Client: The target is a winged helix-turn-helix transcriptional regulator from a Nitrospirota bacterium.

Target sequence: MKLFSDTTRLRVMMVLARKELCVCQIMGVLGISQPLVSRNLAMLNDAGLIDERKEGKLVFYSLNKGLPEAQKKTIELLQEMTEDDKTFSDDLKSLRECEEFQQKAGKCDMNTFKEFMSMKSKKIPVACKMEV

Starting binder: PSDEEFVEEVREMFLFLLEIFRLDGDASPEEVIELFEELAPYLIKRYGSEEYEKLIEEVYREVIEEYVNNQ

A model of the two together, with the target as the first chain:
């Protein structure tokens, strides 16, 4: 997947195909900055590829459930192709670890997520504060 | 699926991939060909025929020609 290796947008798409996430969760799972995540989410949203859901002060993103069938099949093939790719498989492993931590903590909020990222020694911008 | 239904579905899939490229910046025809060649084994695995490999190659050749001619 060298053609998509530097494409943050595809990495964002692949994790959102698995789970609804907010910006800070995407930042932590992918290990990338908030501006980069926000820019890619805006582009995906403008293209109609993702949906937004507001919950309090948080915005959650997911893959658009109304995509045409050919587009859904394309995403499934991309998931198969990226299954063997180190970067994408690490992203999905990180996503699973994030889910397990939040279930264990009994909360799904940004403070619990920040604790998860601190335990993994991943960089997370201090300015990424989303109120519960 | 008939050969015609398969060709049309694969064409729609390739067109969607080109749209994804445009969202992240345009790719060269060579880069798109490389991607489609990497996809072909997964399409064959899913649809289960070496005959479909030739059909897949015909489709992406046509899509690439249209992409280049519309630059």
């Amino acid at each position: 997947m060298k053609l998509f290796s530097d494409t943050t947008r595809l990495r964002v798409m692949m994790v959102l195909a698995r789970k609804e996430l907010c910006v800070c969760q995407i930042m932590g799972v992918l290990g990338i900055s908030q501006p980069l995540v926000s820019r890619n989410l805006a582009m995906l949203n403008d293209a109609g590829l993702i949906d937004e859901r507001k919950e309090g002060k948080l915005v959650f993103y997911s893959l658009n459930k109304g995509l045409p069938e050919a587009q859904k099949k394309t995403i499934e093939l991309l998931q198969e192709m990226t299954e063997d790719d180190k970067t994408f498989s690490d992203d999905l492993k990180s996503l699973r670890e994030c889910e397990e931590f939040q279930q264990k903590a009994g909360k799904c909020d940004m403070n619990t997520f920040k604790e998860f990222m601190s335990m993994k020694s991943k960089k997370i911008p201090v300015a990424c504060k989303m109120e519960v | 699926p008939s050969d015609e239904e398969f060709v049309e579905e694969v064409r729609e899939m390739f067109l969607f991939l080109l749209e994804i490229f445009r969202l992240d910046g345009d790719a060269s025809p060579e880069e798109v060909i490389e991607l489609f060649e990497e996809l072909a084994p997964y399409l064959i695995k899913r649809y289960g025929s070496e005959e479909y490999e030739k059909l897949i190659e015909e489709v992406y050749r046509e899509v690439i020609e249209e992409y280049v001619n519309n630059q």

Consultant: Every structure and binding outcome here is predicted, not measured.

Client: Binder mutation p.Tyr42Met, where the tyrosine lies against target Glu80 and Met81: good idea or bad idea?

Consultant: Neither, really. Predicted binding holds steady, so the starting design stays. Methionine keeps those contacts and adds target Leu77, suggesting that a flexible hydrophobic chain can stand in for the ring.

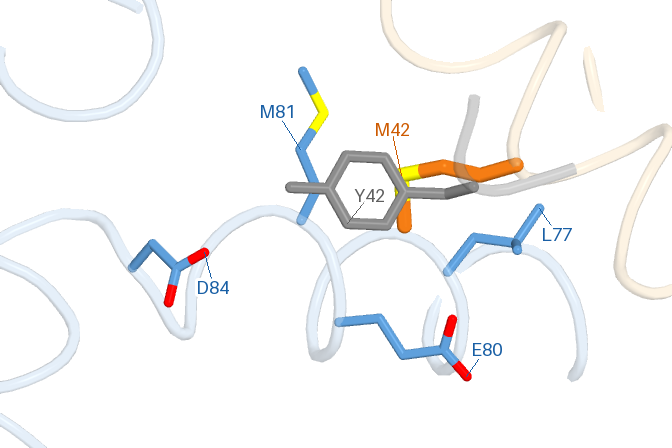
Mutation p.Tyr42Met beside target Leu77, Glu80, Met81 and Asp84, with the old side chain gray, the new one orange and target residues blue. Dashes in these pictures mark polar contacts in a single prediction; the text follows the consensus of the predictions, so the two can differ.

Client: Is p.Asp24Tyr worth pursuing? That loop aspartate forms a salt bridge with target Arg9.

Consultant: Not for binding, which is predicted to be about unchanged. Tyrosine rests on target Thr7, Thr8 and Arg9 and hydrogen-bonds to the backbone of Arg9 and Leu10. That may offset losing the salt bridge and binder Met13's contact with target Leu77.

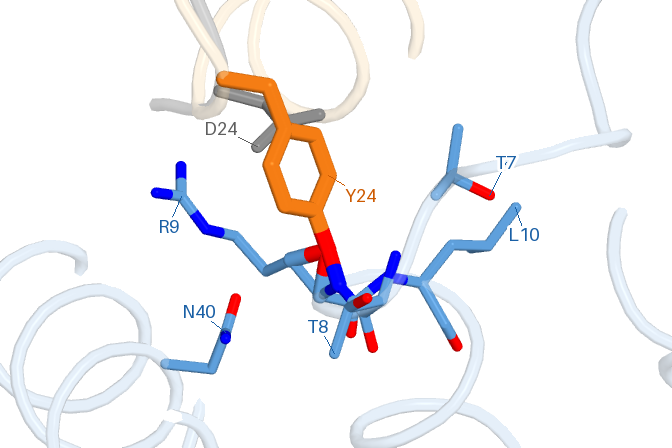
Mutation p.Asp24Tyr with target Thr7, Thr8, Arg9, Leu10 and Asn40.

Client: Does p.Glu9Phe+p.Phe21Leu improve or worsen binding? In the binder's first helix, Glu9 makes a salt bridge with target Lys73, and Phe21 meets target Phe4.

Consultant: The pair improves predicted binding and gives the best design so far. Phe9 spreads across target Glu69, Ala70 and Lys73, while Leu21 only grazes target Leu3 and Phe4. The ring may cover that helical surface better than glutamate, but neither mutation can be credited alone.

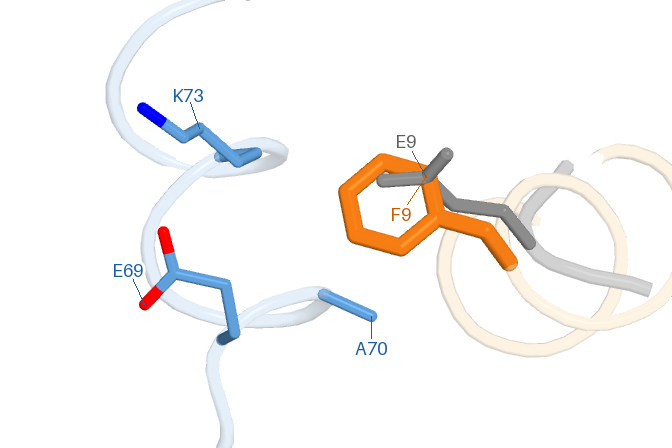
Mutation p.Glu9Phe with target Glu69, Ala70 and Lys73.

Client: Characterise the outcome of p.Leu35Ala, in the second helix, where leucine contacts target Phe4.

Consultant: Improved binding is predicted, and Ala35 is carried forward. It touches target Leu3, and binder Glu38 gains a hydrogen bond to the backbone of target Lys2, though binder Leu17 loses target Thr74 and Leu78. A smaller side chain may let the target's N-terminus settle closer.

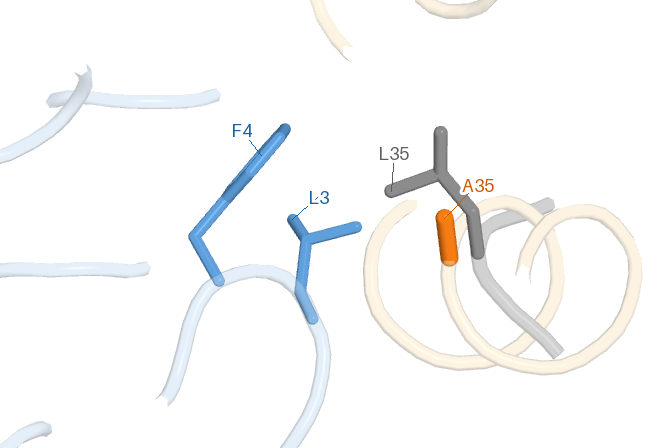
Mutation p.Leu35Ala with target Leu3 and Phe4.

Client: How does p.Glu19Met look? This first-helix glutamate hardly reaches target Gln71.

Consultant: Promising: modelled binding improves, so Met19 joins the best design so far. It lies against target Leu49, although binder Glu38's backbone hydrogen bond disappears. A nonpolar chain probably suits that leucine better than a carboxylate does.

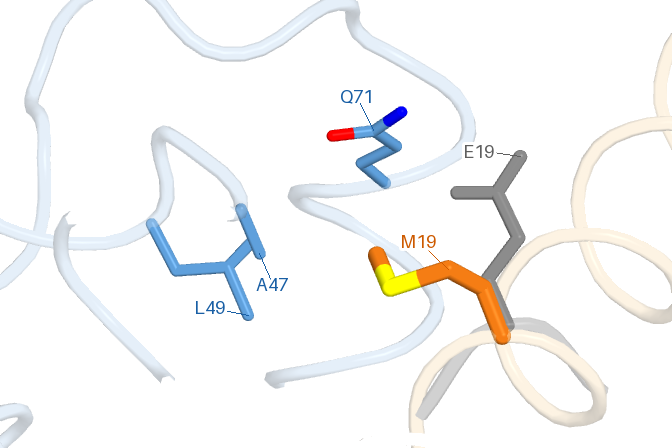
Mutation p.Glu19Met with target Ala47, Leu49 and Gln71.

Client: What happens with p.Met13His? The binder's methionine sits against target Ala70, Lys73 and Leu77.

Consultant: Binding likely goes down sharply, so methionine stays. Histidine retains Lys73 and hydrogen-bonds to target Thr74, but loses Ala70 and Leu77, and binder Phe9 slips off target Glu69. A polar ring seems a poor substitute for flexible hydrophobic packing, even with a hydrogen bond.

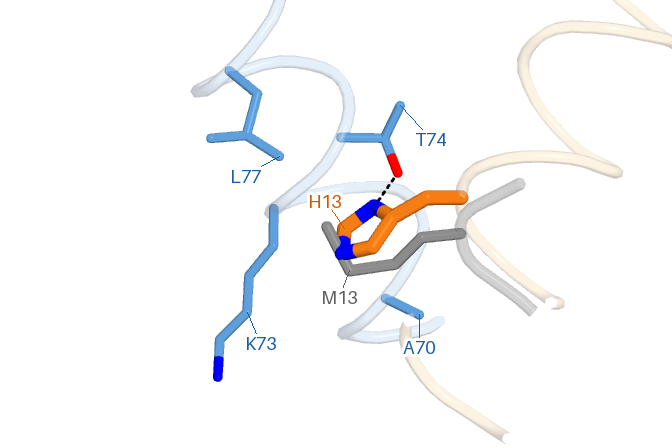
Mutation p.Met13His with target Ala70, Lys73, Thr74 and Leu77.

Client: And p.Leu17Lys, whose leucine now touches target Phe4: good idea or bad?

Consultant: Bad idea; predicted binding drops steeply. No reliable bound arrangement emerges, so there are no new contacts to read. Presumably a charge is costly in such hydrophobic surroundings.

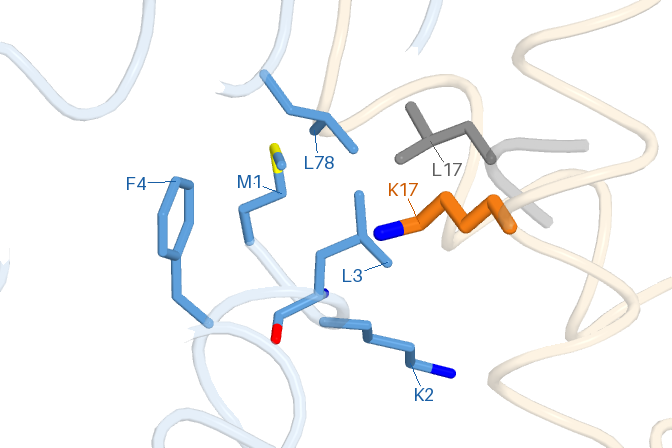
Mutation p.Leu17Lys with target Met1, Lys2, Leu3, Phe4 and Leu78.

Client: Is p.Phe9Asn+p.Asp24Ser worth pursuing? Binder Phe9 covers target Glu69, Ala70 and Lys73, while Asp24 pairs with target Arg9.

Consultant: No, it is predicted to bind far worse. Asn9 just brushes target Ala70, and Ser24 only skims target Leu3, Asp6, Arg9 and Leu10. Other contacts shift too, with binder Met13 leaving target Leu77. These small polar residues apparently replace neither the ring's packing nor the salt bridge, but their separate costs are unknown.

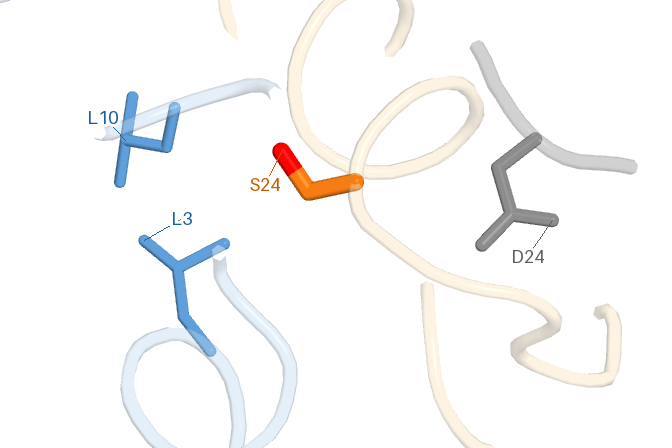
Mutation p.Asp24Ser with target Leu3 and Leu10, the earlier binder overlaid on the new pose.

Client: Can you tell me whether p.Glu34Asp improves or worsens binding? That second-helix glutamate makes only glancing contact with target Leu3.

Consultant: Neither; it looks neutral in the prediction and is not kept. Aspartate grazes target Lys2. Binder Glu38 gains hydrogen bonds to the target's Lys2 and Leu3 backbone, while binder Leu17 and Ala35 lose target Phe4. The position seems peripheral, and those shifts may cancel.

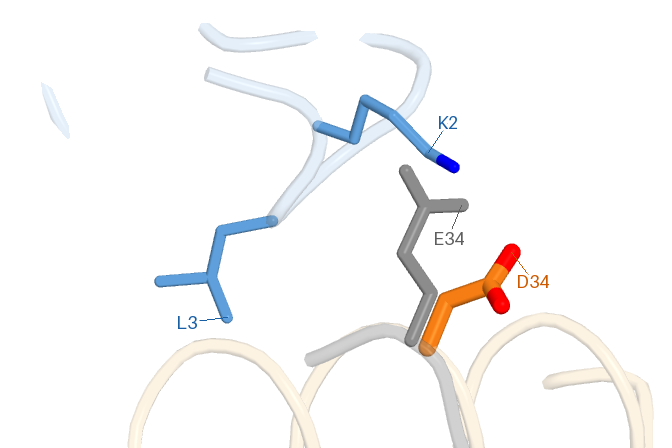
Mutation p.Glu34Asp with target Lys2 and Leu3.

Client: Characterise p.Phe16Tyr. The binder's ring nestles among target Leu49, Gln71, Thr74 and Ile75.

Consultant: Severely impaired binding is predicted, and the complex cannot be modelled with confidence. Tyrosine adds only a hydroxyl, so I infer that this largely nonpolar pocket lacks either room or a hydrogen-bond partner for it.

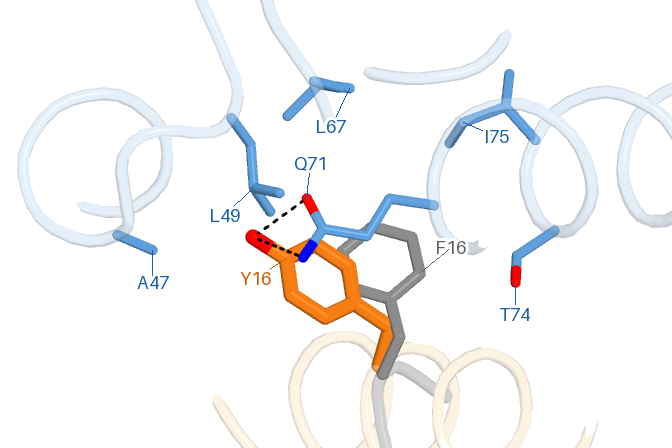
Mutation p.Phe16Tyr with target Ala47, Leu49, Leu67, Gln71, Thr74 and Ile75.

Client: How does p.Glu38Tyr look? The glutamate, in the second helix, lies against target Met1.

Consultant: Poor; computed binding deteriorates greatly. Tyrosine reaches target Phe4 and Met81, but binder Phe16 loses target Ile75, Leu17 trades target Phe4 for Thr74 and Leu78, and Met19 leaves target Leu49. The bulky ring may nudge the binder out of its preferred seat.

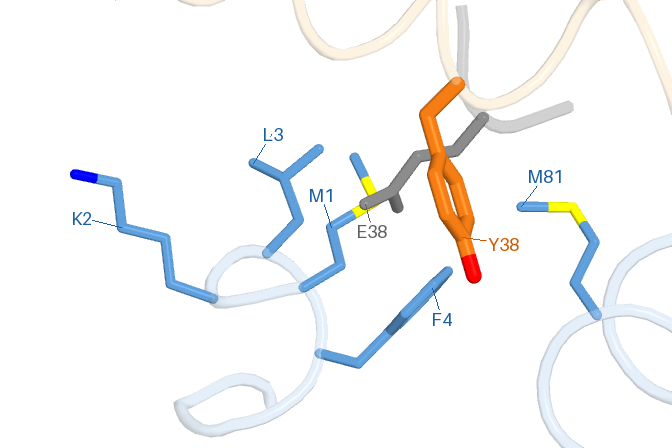
Mutation p.Glu38Tyr with target Met1, Lys2, Leu3, Phe4 and Met81.

Client: What happens with p.Ala35Phe? In the best design so far, the alanine touches target Phe4.

Consultant: Binding likely goes down. Phenylalanine contacts target Leu3, Phe4, Leu78 and Met81, yet binder Leu17 loses Phe4 and Glu31 loses Leu3. Binder Asp24 also approaches the like-charged target Asp6. The added bulk seems to gain its contacts at its neighbours' expense.

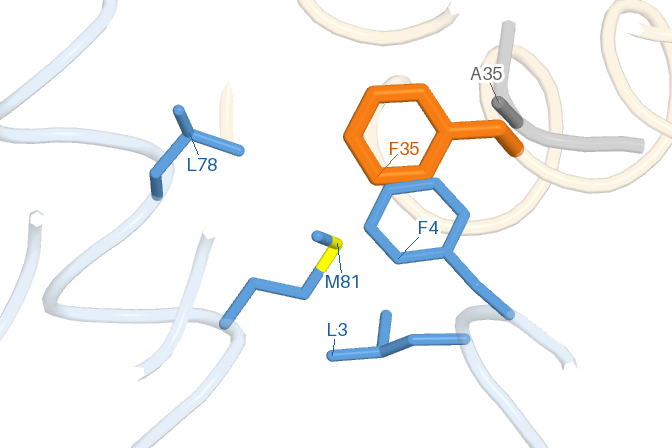
Mutation p.Ala35Phe with target Leu3, Phe4, Leu78 and Met81.

Client: Then p.Ala35Ile, replacing the same alanine beside target Phe4: good idea or bad?

Consultant: Bad idea; predicted affinity falls. Isoleucine meets target Leu3 and Phe4, and binder Leu17 again loses Phe4. Even a medium, branched side chain appears to crowd this spot.

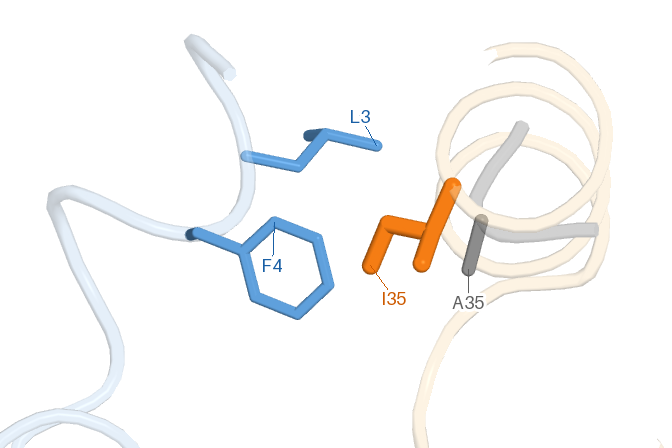
Mutation p.Ala35Ile with target Leu3 and Phe4.

Client: Is p.Glu12Arg worth pursuing? This first-helix glutamate rests on target Ala70.

Consultant: Not for binding; the prediction is about the same, and glutamate stays. Arginine scarcely touches Ala70. Tolerating a charge reversal suggests an exposed position that contributes little.

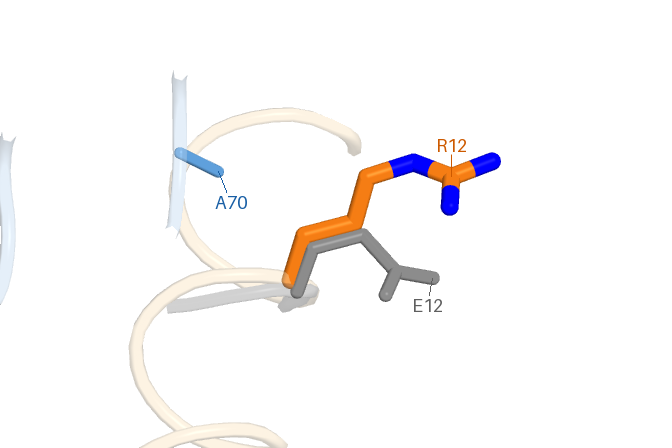
Mutation p.Glu12Arg with target Ala70.

Client: Does p.Ala35Trp, again at the alanine contacting target Phe4, improve or worsen binding?

Consultant: It worsens predicted binding. Tryptophan lies on target Leu3, while binder Leu17 loses target Phe4 and Glu31 loses Leu3. Alanine has fared better than leucine, phenylalanine, isoleucine and tryptophan, which points to limited space.

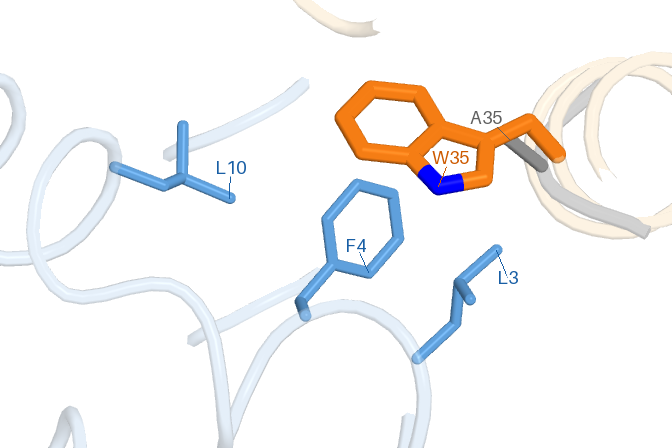
Mutation p.Ala35Trp with target Leu3, Phe4 and Leu10.

Client: Characterise p.Pro1Gln+p.Leu23Met. Binder Pro1 has no consistent target contact, and Leu23, late in the first helix, leans on target Arg9.

Consultant: Essentially unchanged binding is predicted, so neither is kept. Gln1 also makes no lasting contact. Met23 keeps Arg9 and adds target Leu44, Ala47 and Leu49, but binder Glu31 and Ala35 lose target Leu3 and Phe4 respectively, and Asp24 nears target Asp6. Gains and losses may balance.

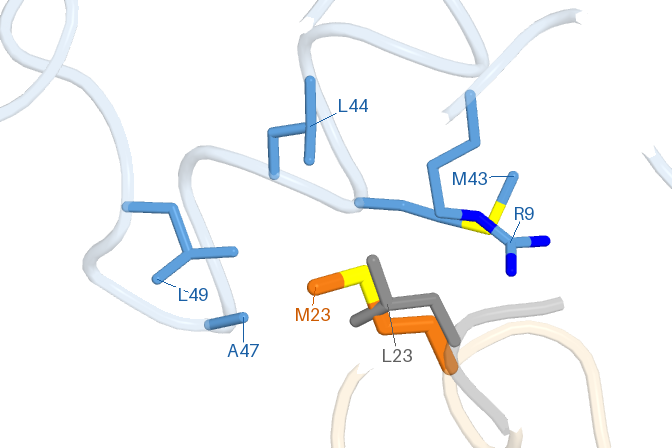
Mutation p.Leu23Met with target Arg9, Met43, Leu44, Ala47 and Leu49.

Client: Which design is best overall?

Consultant: The one carrying p.Glu9Phe+p.Glu19Met+p.Phe21Leu+p.Leu35Ala. It is predicted to bind far better than the starting design, with a confidently modelled interface.

Final sequence: PSDEEFVEFVREMFLFLLMILRLDGDASPEEVIEAFEELAPYLIKRYGSEEYEKLIEEVYREVIEEYVNNQ

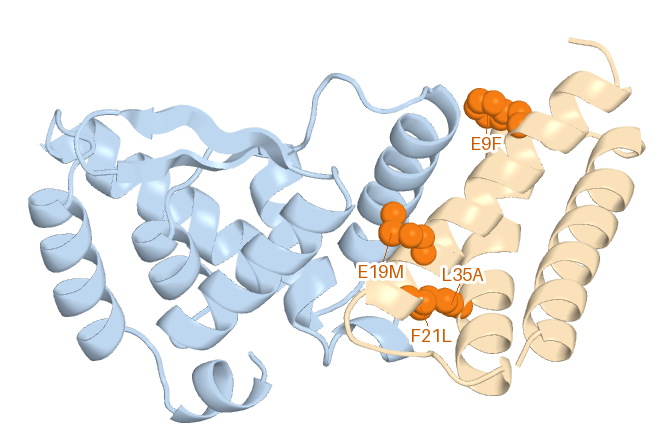
The whole final complex, with the target pale blue, the binder pale orange and side chains that differ from the start as orange spheres.

Client: So what does this target want from a binder?

Consultant: The predictions favor a hydrophobic face on the binder's first helix. That means phenylalanine at 16 in the pocket by target Leu49 and Ile75, methionine at 13 against target Ala70, Lys73 and Leu77, leucine at 17 by target Phe4, and methionine at 19 on target Leu49. Phe9 and Leu21 are favored as a pair.

On the second helix, they favor a small residue at 35, beside the target's N-terminus, and glutamate over tyrosine at 38. Binder Leu39, Tyr42 and Leu43 cover the patch around target Leu77 and Met81. Salt bridges join binder Asp24 to target Arg9 and binder Arg46 to target Glu76 and Glu80, though tyrosine can replace Asp24 in the starting design, and Leu39, Leu43 and Arg46 are untested. Binder positions 1, 12, 23, 34 and 42 tolerate the substitutions tried.

The predictions argue against histidine at 13, a hydroxyl at 16, lysine at 17, bulk at 35 or 38, and small polar residues at 9 and 24 together. Extra contacts at one position seem to be of little use when they unseat the hydrophobic packing nearby.